Researcher: The starting design is an antibody Fv against the ferredoxin subunit of a Pseudonocardiaceae bifunctional 3-phenylpropionate/cinnamic acid dioxygenase.

Target: MIRLCSVDDIPAGEGLRVLAPTPLAVFQVEGEVFVIDDACSHQAASLSDGYLEGCWVECPLHEAFFSLRTGEPSGPPAKKPVRTYPAMVSDGAVYAEITVDAGVAAVDQVAVA

Starting Fv: VH: QVQLQESGPGLVKPSETLSLTCTVSGFSPNSYSVHWVRQAPGKGLEWLGVIFRDGSTLYNTPFTSRLTISVDTSKNQFSLKLSSVTAADTAVYYCARGFYSRFDHWGQGTLVTVSS VL: EIVLTQSPDFQSVTPKEKVTITCRASQSVIRNLHWYQQKPDQSPKLLIKHASTLDSGIPSRFSGSGSGTDFTLTINSLEAEDAATYYCQQGFSYPRTFGQGTKLEIK

Computed backbone of the complex, before any changes:
């Protein structure tokens, strides 16, 4: 688990972009926190800038929604889910299990270091 | 001030290609999506497709083989081509600006009649 | 594809009355439902966005409510200029879809 931010840093109604080491989007909905990749799965749009509606976030580029819980898209044009990360709140801070996508080893940042 | 204006021939013969232009002002063509919607006389609204700000497109299922939407950003123009038209394609055609999953600005519409 | 069903299809109404139009989605659209007004020979005009938020410049006699699958457009104290066809539209998934429309006429 790696510390991403304070819970109080998460804006109401939108996401917080955090580098760890890739861009992540952190959301809070009704006291629950969610961590996903910041890049929209089919192009480089920032999901932390997207419209937040319940536990769904809209990609600002293609106007498709992604579930904050599963990363699954609401439908075409998005066909692939965005990556989600298990997250928790401890002592007012957001922690997540960070895995990396292709080309970066998933445990380099947490390699028993 | 955001404006969209459709133009093109009002009459198209069956089996030919319907070709329309949407000229936009008050926003950059590469900053918003543009959608095409049509309305047959006395009928409701039917979504045809979209071109996103990155130039990618998505078409409604019945139109995937006949519809082409494109953009010329240097001219502030979007284009719609619908091939192999029949009388069922007679409608008012609208272009509309997409914003957060809704259509916040619409053109005035142009009637296209498909008749021999 | 998400089907939107409006009710009623048509209503003849007296000025100053309260009018209620419903829109039911075949599956949840959360709150991603928008309402448009189309007067005769005009293009649609956005009235209400995200179920309940009035678009800029829309009179306060219009209101919207609902979430999930059931949505309502309300016109408090109908005015003659409100004679139009009203459409709901979902923006949750593609294809974008519209309700079949509700036509309001003034008696």
């Amino acid at each position: 688990m790696i510390r991403l931010c304070s819970v109080d840093d998460i804006p109401a109604g939108e996401g917080l972009r955090v580098l760890a080491p890739t861009p992540l989007a952190v959301f809070q909905v009704e006291g629950e926190v969610f961590v996903i990749d910041d890049a929209c799965s089919h192009q480089a749009a920032s999901l932390s800038d997207g419209y937040l509606e319940g536990c769904w976030v809209e990609c600002p580029l293609h106007e498709a929604f992604f579930s904050l819980r599963t990363g699954e898209p609401s439908g075409p044009p998005a066909k692939k889910p965005v990556r989600t990360y298990p997250a928790m709140v401890s002592d007012g801070a957001v922690y997540a299990e960070i895995t990396v996508d292709a080309g970066v080893a998933a445990v380099d940042q947490v390699a028993v270091a | 001030q955001v404006q969209l204006q459709e133009s093109g021939p009002g009459l198209v013969k069956p089996s030919e290609t319907l070709s329309l232009t949407c000229t936009v002002s008050g926003f950059s063509p590469n900053s918003y999506s543009v959608h095409w919607v049509r309305q047959a006389p006395g009928k409701g609204l039917e979504w045809l497709g979209v071109i996103f700000r990155d130039g990618s497109t998505l078409y409604n299922t019945p139109f995937t083989s006949r519809l082409t939407i494109s953009v010329d950003t240097s001219k502030n123009q979007f284009s719609l081509k619908l091939s192999s038209v029949t009388a069922a394609d007679t409608a008012v055609y609208y272009c509309a600006r997409g914003f957060y999953s809704r259509f916040d600005h619409w053109g005035q519409g142009t009637l296209v009649t498909v008749s021999s | 594809e998400i089907v939107l069903t409006q009710s009623p299809d048509f209503q003849s109404v007296t000025p100053k009355e309260k009018v209620t139009i419903t829109c039911r989605a075949s599956q949840s659209v959360i709150r991603n439902l928008h309402w448009y007004q189309q007067k005769p020979d005009q293009s649609p005009k956005l009235l209400i966005k995200h179920a309940s938020t009035l678009d800029s410049g829309i009179p306060s006699r219009f209101s919207g409510s609902g979430s999930g699958t059931d949505f309502t457009l309300t016109i408090n104290s109908l005015e003659a200029e409100d004679a139009a066809t009203y459409y709901c539209q979902q923006g949750f998934s593609y294809p974008r879809t519209f309700g079949q429309g509700t036509k309001l006429e003034i008696k």

How does it sit?

Modeller: All structures and outcomes here are computed estimates, with nothing measured. HC and LC mark the binder's heavy and light chains, each numbered sequentially.

HC CDR2 lies against target loop residues L61, H62, P76 and P77. HC S33, LC Y94 and LC R96 hydrogen-bond to target E63, and HC S101 to target E58, both strand glutamates. HC Y100 and LC H50 meet target Y51, while LC CDR1 and LC F92 cover target E53, W56 and F65.

Researcher: Would HC R53L be preferred over the start, our first reference?

Modeller: No, the reference is predicted to bind better. This CDR2 arginine rests against target L61. The leucine variant cannot be placed reliably, so contacts offer no explanation.

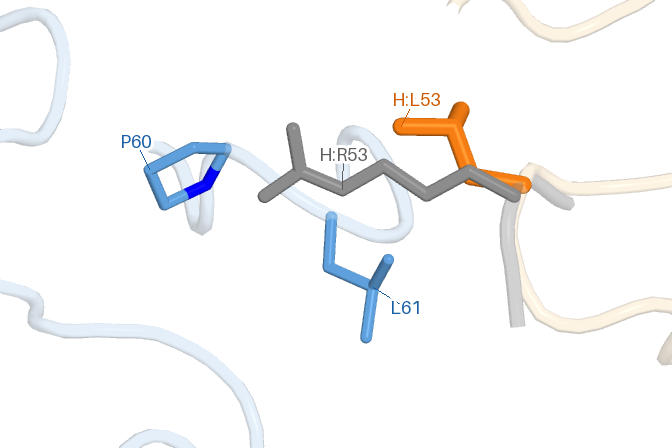
HC R53L beside target P60 and L61, with the old side chain gray, the new one orange and target residues blue. Only one of the repeated predictions is pictured each time, with dashes for its possible hydrogen bonds; the text goes by what most predictions agree on, which may be fewer bonds.

Researcher: After HC D54S, how well does the Fv bind?

Modeller: Less well, the prediction suggests. The aspartate touches target L61 and hydrogen-bonds to target H62. Serine may be too small to replace it, but this variant's pose is uncertain.

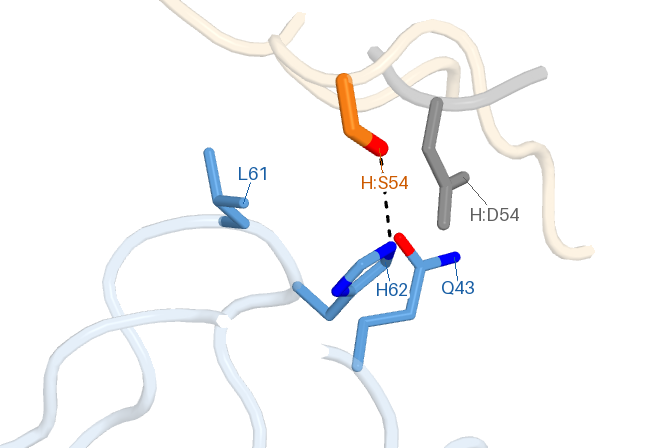
HC D54S with target Q43, L61 and H62.

Researcher: Should HC F52L go into affinity maturation?

Modeller: It is optional; predicted binding seems unaffected. Leucine keeps this CDR2 position against target H62 but loses P77, and HC S56 loses its hydrogen bond to target H62. Those contacts appear dispensable, and the reference stays.

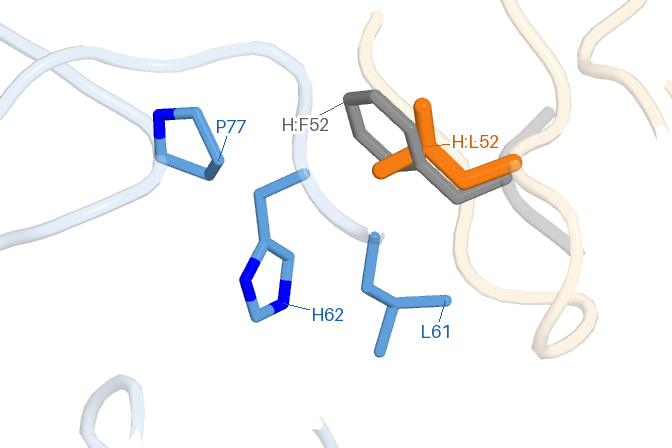
HC F52L with target L61, H62 and P77.

Researcher: Does LC N32V strengthen or weaken binding?

Modeller: It is predicted to strengthen it, and becomes the reference. Valine gives up the CDR1 asparagine's hydrogen bonds to target E53 but stays against target F65. Neighbouring LC R31 trades its backbone hydrogen bond to target E53 for a salt bridge. A nonpolar side chain may suit the phenyl ring better, leaving arginine to pair with the acid.

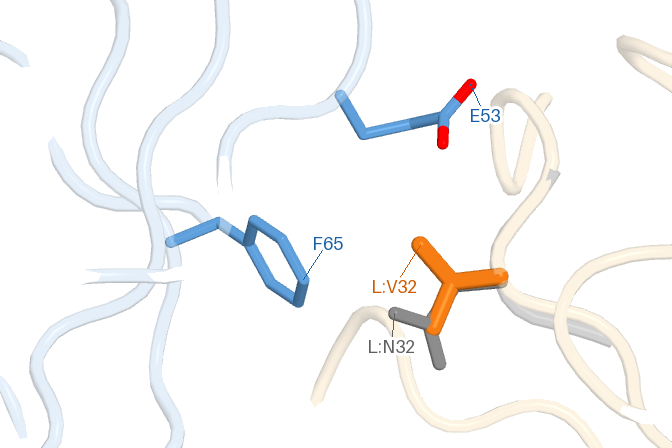
LC N32V with target E53 and F65.

Researcher: Would HC R53T be preferred over this reference?

Modeller: No, neither is expected to bind better. Threonine only grazes target L61, so arginine's closer packing seems unnecessary. Why leucine fares worse remains unclear.

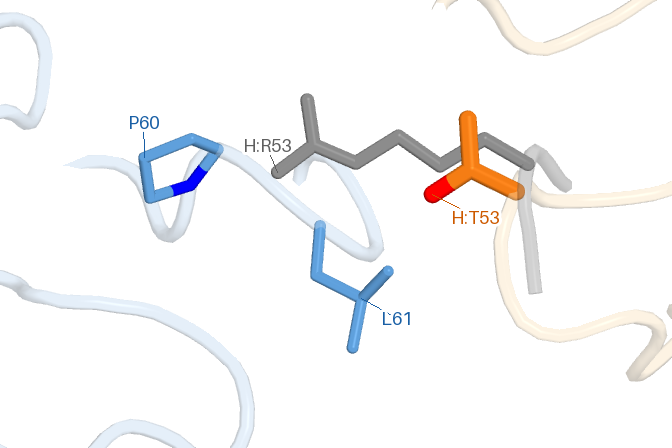
HC R53T with target P60 and L61.

Researcher: How well does it bind after HC Y100Q?

Modeller: Probably better, as modelled, and the edit is carried forward. Both residues lean on target Y51 from CDR3, so the contacts do not explain the gain.

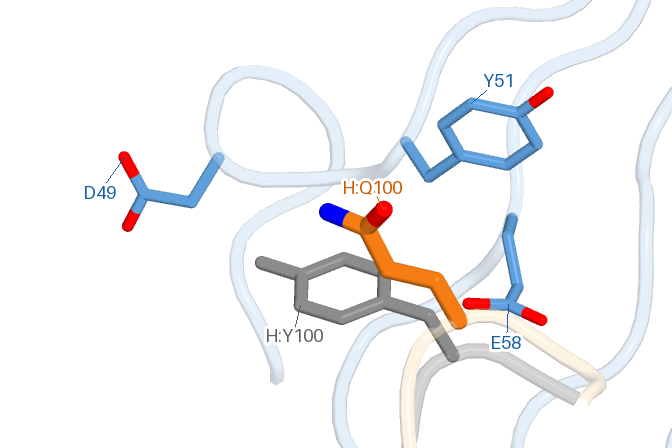
HC Y100Q with target D49, Y51 and E58.

Researcher: Should HC S33N go into maturation?

Modeller: Yes, it seems to boost predicted binding, and joins the reference. This CDR1 position switches its hydrogen bond from target E63 to the backbone of target L61. The backbones of HC Q100 and HC S101 now bond to target E63, and HC R53 reaches the backbone of target P60. That rearrangement plausibly outweighs the bonds lost between HC S56 and target H62, and between the HC S101 backbone and target E58.

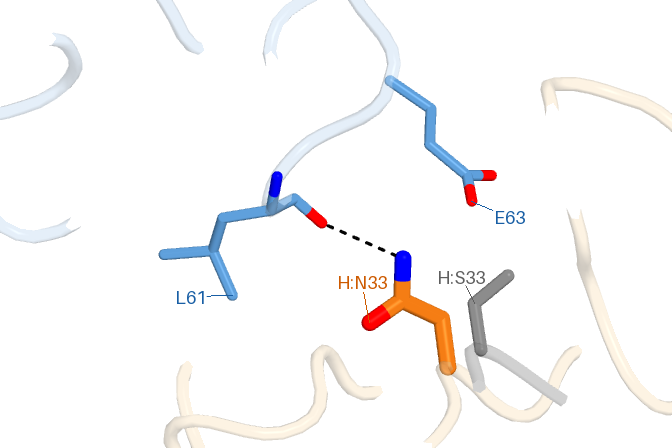
HC S33N with target L61 and E63.

Researcher: Is LC H50V expected to strengthen or weaken binding?

Modeller: It is predicted to weaken it. Valine still meets target Y51 from CDR2, but HC S101 loses its bond to the target E63 backbone, and LC I30 leaves target F65. Histidine's flat ring may seat the tyrosine in a way that supports those contacts.

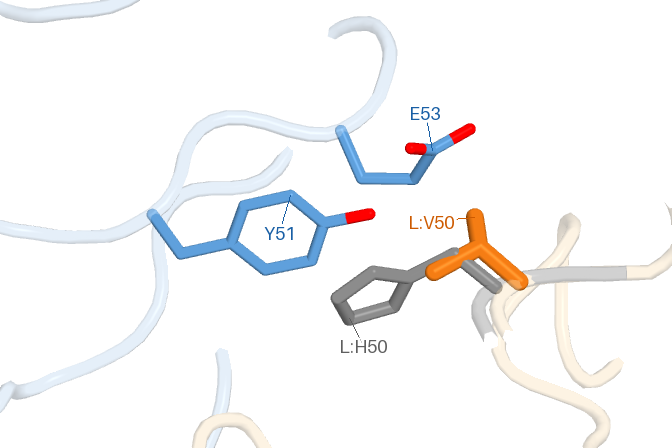
LC H50V with target Y51 and E53.

Researcher: Would HC Q100R be preferred over the reference?

Modeller: No, computed binding is similar, so glutamine stays. Arginine retains the packing against target Y51 and the backbone hydrogen bond to target E63. Its charge finds no salt bridge, despite the nearby glutamates.

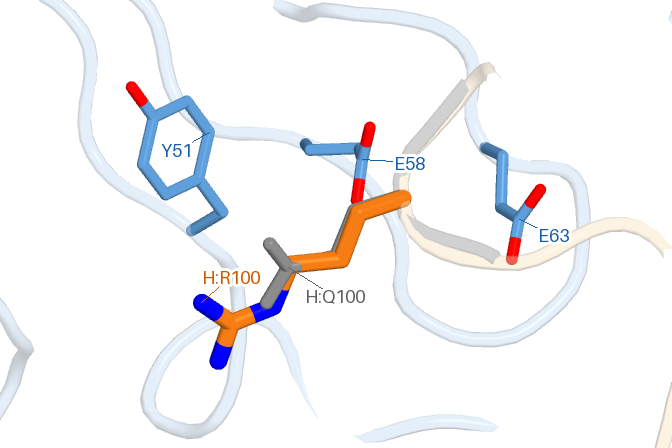
HC Q100R with target Y51, E58 and E63.

Researcher: After HC S101F, how well does it bind?

Modeller: Far less well, by prediction. This CDR3 serine hydrogen-bonds to target E58 and E63. Phenylalanine replaces those bonds with packing against target Y51, E58, E63 and F65, while HC Q100 loses target Y51 and LC I30 loses target F65. The ring probably crowds the site and covers carboxylates without offering them a polar partner.

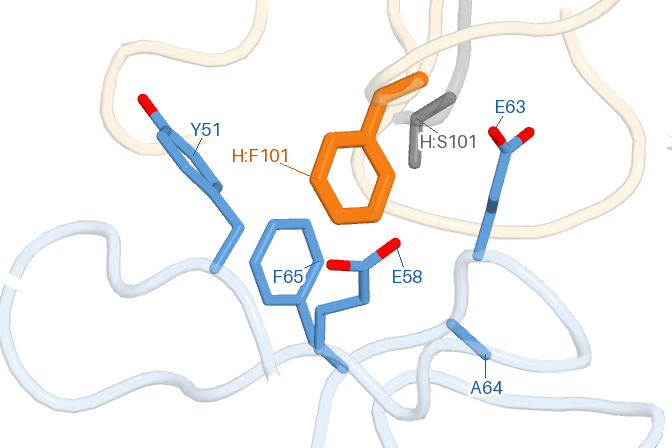
HC S101F with target Y51, E58, E63 and F65.

Researcher: Does LC H50A belong in maturation?

Modeller: No, it seems to undermine modelled binding. Alanine scarcely reaches target Y51 and E53. HC Q100 and HC S101 lose their bonds to target E63, and new ones from HC N33, HC S56 and HC S101 to target E63, H62 and E58, respectively, apparently do not compensate. As with valine, the histidine ring seems to be missed.

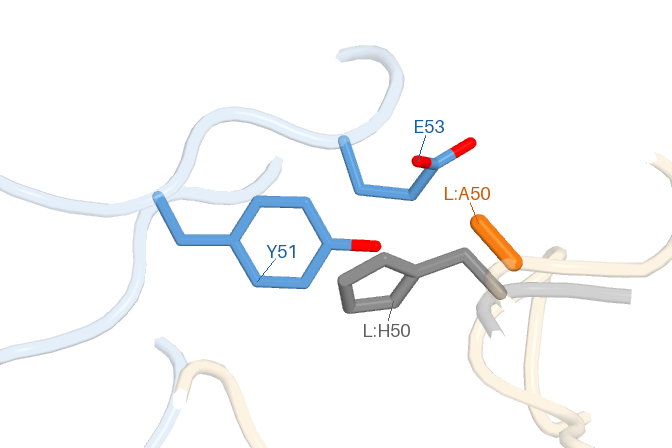
LC H50A with target Y51 and E53.

Researcher: Does LC Y94S strengthen or weaken binding?

Modeller: The prediction is weaker binding. This CDR3 tyrosine bonds to the target H62 backbone and lies against target P77; serine merely brushes target P76, probably lacking the reach to do more. Target E63 also exchanges its bonds with HC Q100 and HC S101 for bonds with HC N33 and HC H35.

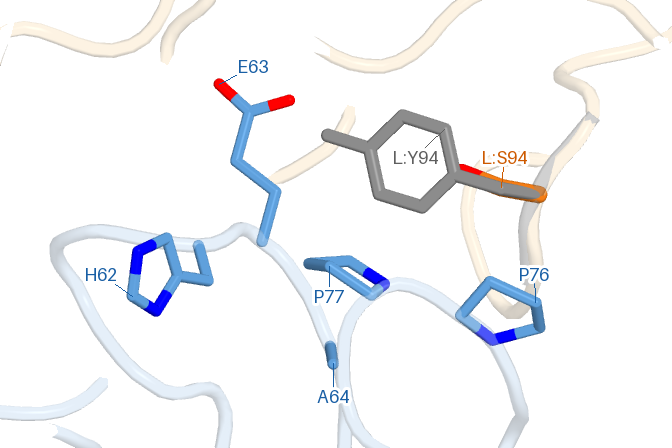
LC Y94S with target H62, E63, P76 and P77.

Researcher: Would LC R31K be preferred for engaging the target?

Modeller: No, it is predicted to match the reference. Lysine stays against target E53 without the salt bridge, suggesting that the bridge alone does not explain the gain from LC N32V.

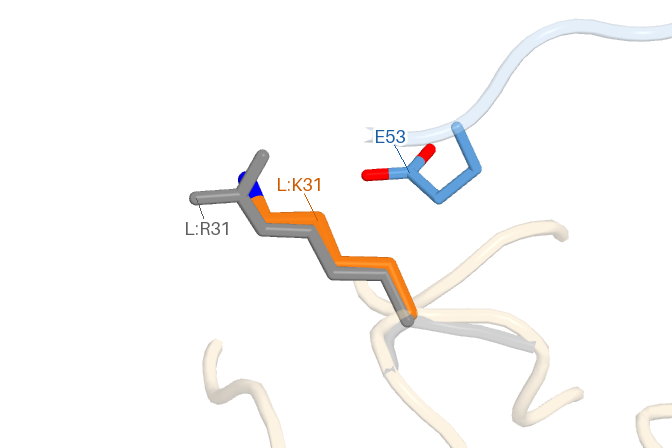
LC R31K with target E53.

Researcher: How does binding look after HC D54I?

Modeller: Probably about the same, as computed. In this reference the aspartate no longer bonds to target H62, and isoleucine preserves its contact with target L61, though HC R53 loses its bond to target P60. Given the serine result, packing may matter more here than charge.

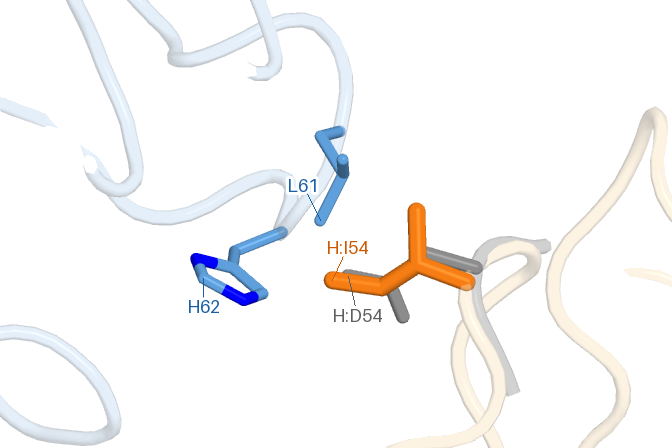
HC D54I with target L61 and H62.

Researcher: Should HC F52W go into maturation?

Modeller: It is optional, with predicted binding essentially unchanged. Tryptophan keeps target H62 and P77 covered and adds a hydrogen bond to that histidine's backbone. However, LC Y94 loses target P77, perhaps cancelling the benefit.

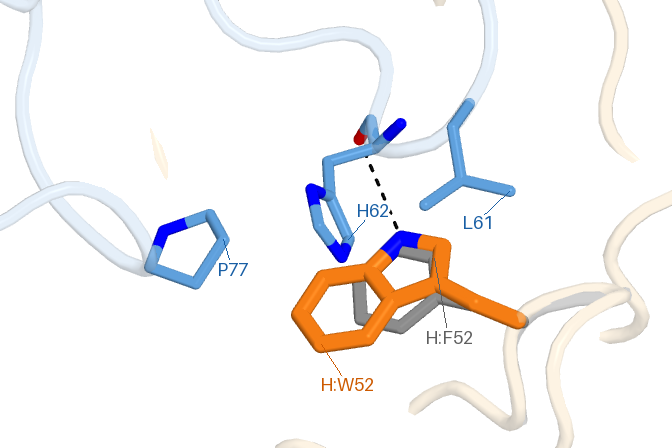
HC F52W with target L61, H62 and P77.

Researcher: Does HC S101T strengthen or weaken binding?

Modeller: It is expected to weaken it. Threonine keeps its own backbone bond to target E63 and touches target F65, but loses the bonds to target E58 and the E63 backbone. HC N33 replaces HC Q100 as a partner of target E63, while LC I30 and LC S93 lose target F65 and S74, respectively. Even an added methyl may misalign the hydroxyl, consistent with crowding by phenylalanine.

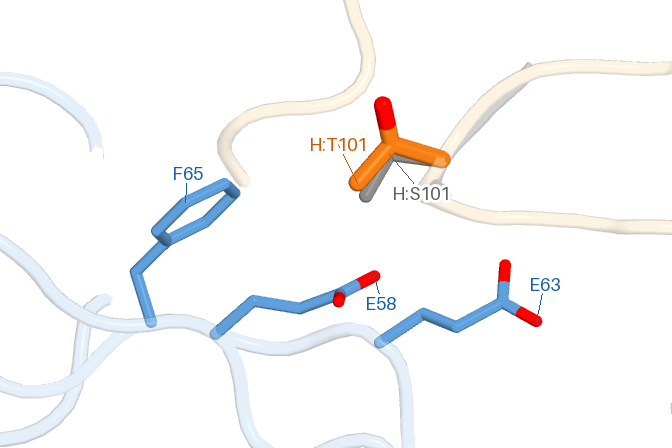
HC S101T with target E58, E63 and F65.

Researcher: Would LC S93F be preferred over the reference?

Modeller: No, the predictions favor neither. This CDR3 serine sits against target S74, which phenylalanine only skims. HC S101 loses its bond to the target E63 backbone and LC I30 leaves target F65. LC H50V shares those losses, so they alone seem insufficient to explain its decline.

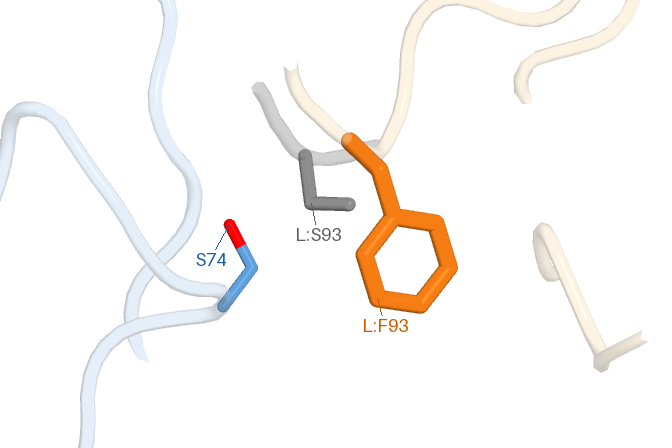
LC S93F with target S74.

Researcher: Which design ranks best overall?

Modeller: The variant combining HC S33N/Y100Q with LC N32V. It is predicted to bind far better than the start, with a confidently modelled interface.

Its sequence: VH: QVQLQESGPGLVKPSETLSLTCTVSGFSPNSYNVHWVRQAPGKGLEWLGVIFRDGSTLYNTPFTSRLTISVDTSKNQFSLKLSSVTAADTAVYYCARGFQSRFDHWGQGTLVTVSS VL: EIVLTQSPDFQSVTPKEKVTITCRASQSVIRVLHWYQQKPDQSPKLLIKHASTLDSGIPSRFSGSGSGTDFTLTINSLEAEDAATYYCQQGFSYPRTFGQGTKLEIK

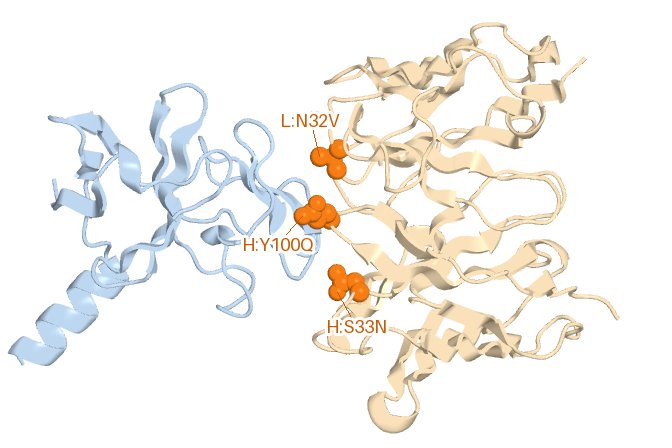
The whole final complex, with the target pale blue, the binder pale orange, and HC S33N/Y100Q and LC N32V as orange spheres.

Researcher: What does this target want from a binder?

Modeller: The predictions favor a polar centre with packing around it. At the centre, small HC S101 bonds to target E58 and E63, with the HC Q100 backbone and LC R96 also engaging the latter, while HC N33 reaches the target L61 backbone. Around it, they favor nonpolar LC V32 against target F65, LC H50's ring and a flexible glutamine or arginine at HC 100 against target Y51, and LC Y94 spanning target H62 and P77. LC I30 and LC F92 cover target W56 and F65, though no variant tests them.

They disfavor enlarging HC S101, shrinking LC H50 or LC Y94, leucine at HC 53 and serine at HC 54. HC 52, LC 31 and LC 93 accept the replacements tried, without predicted gain.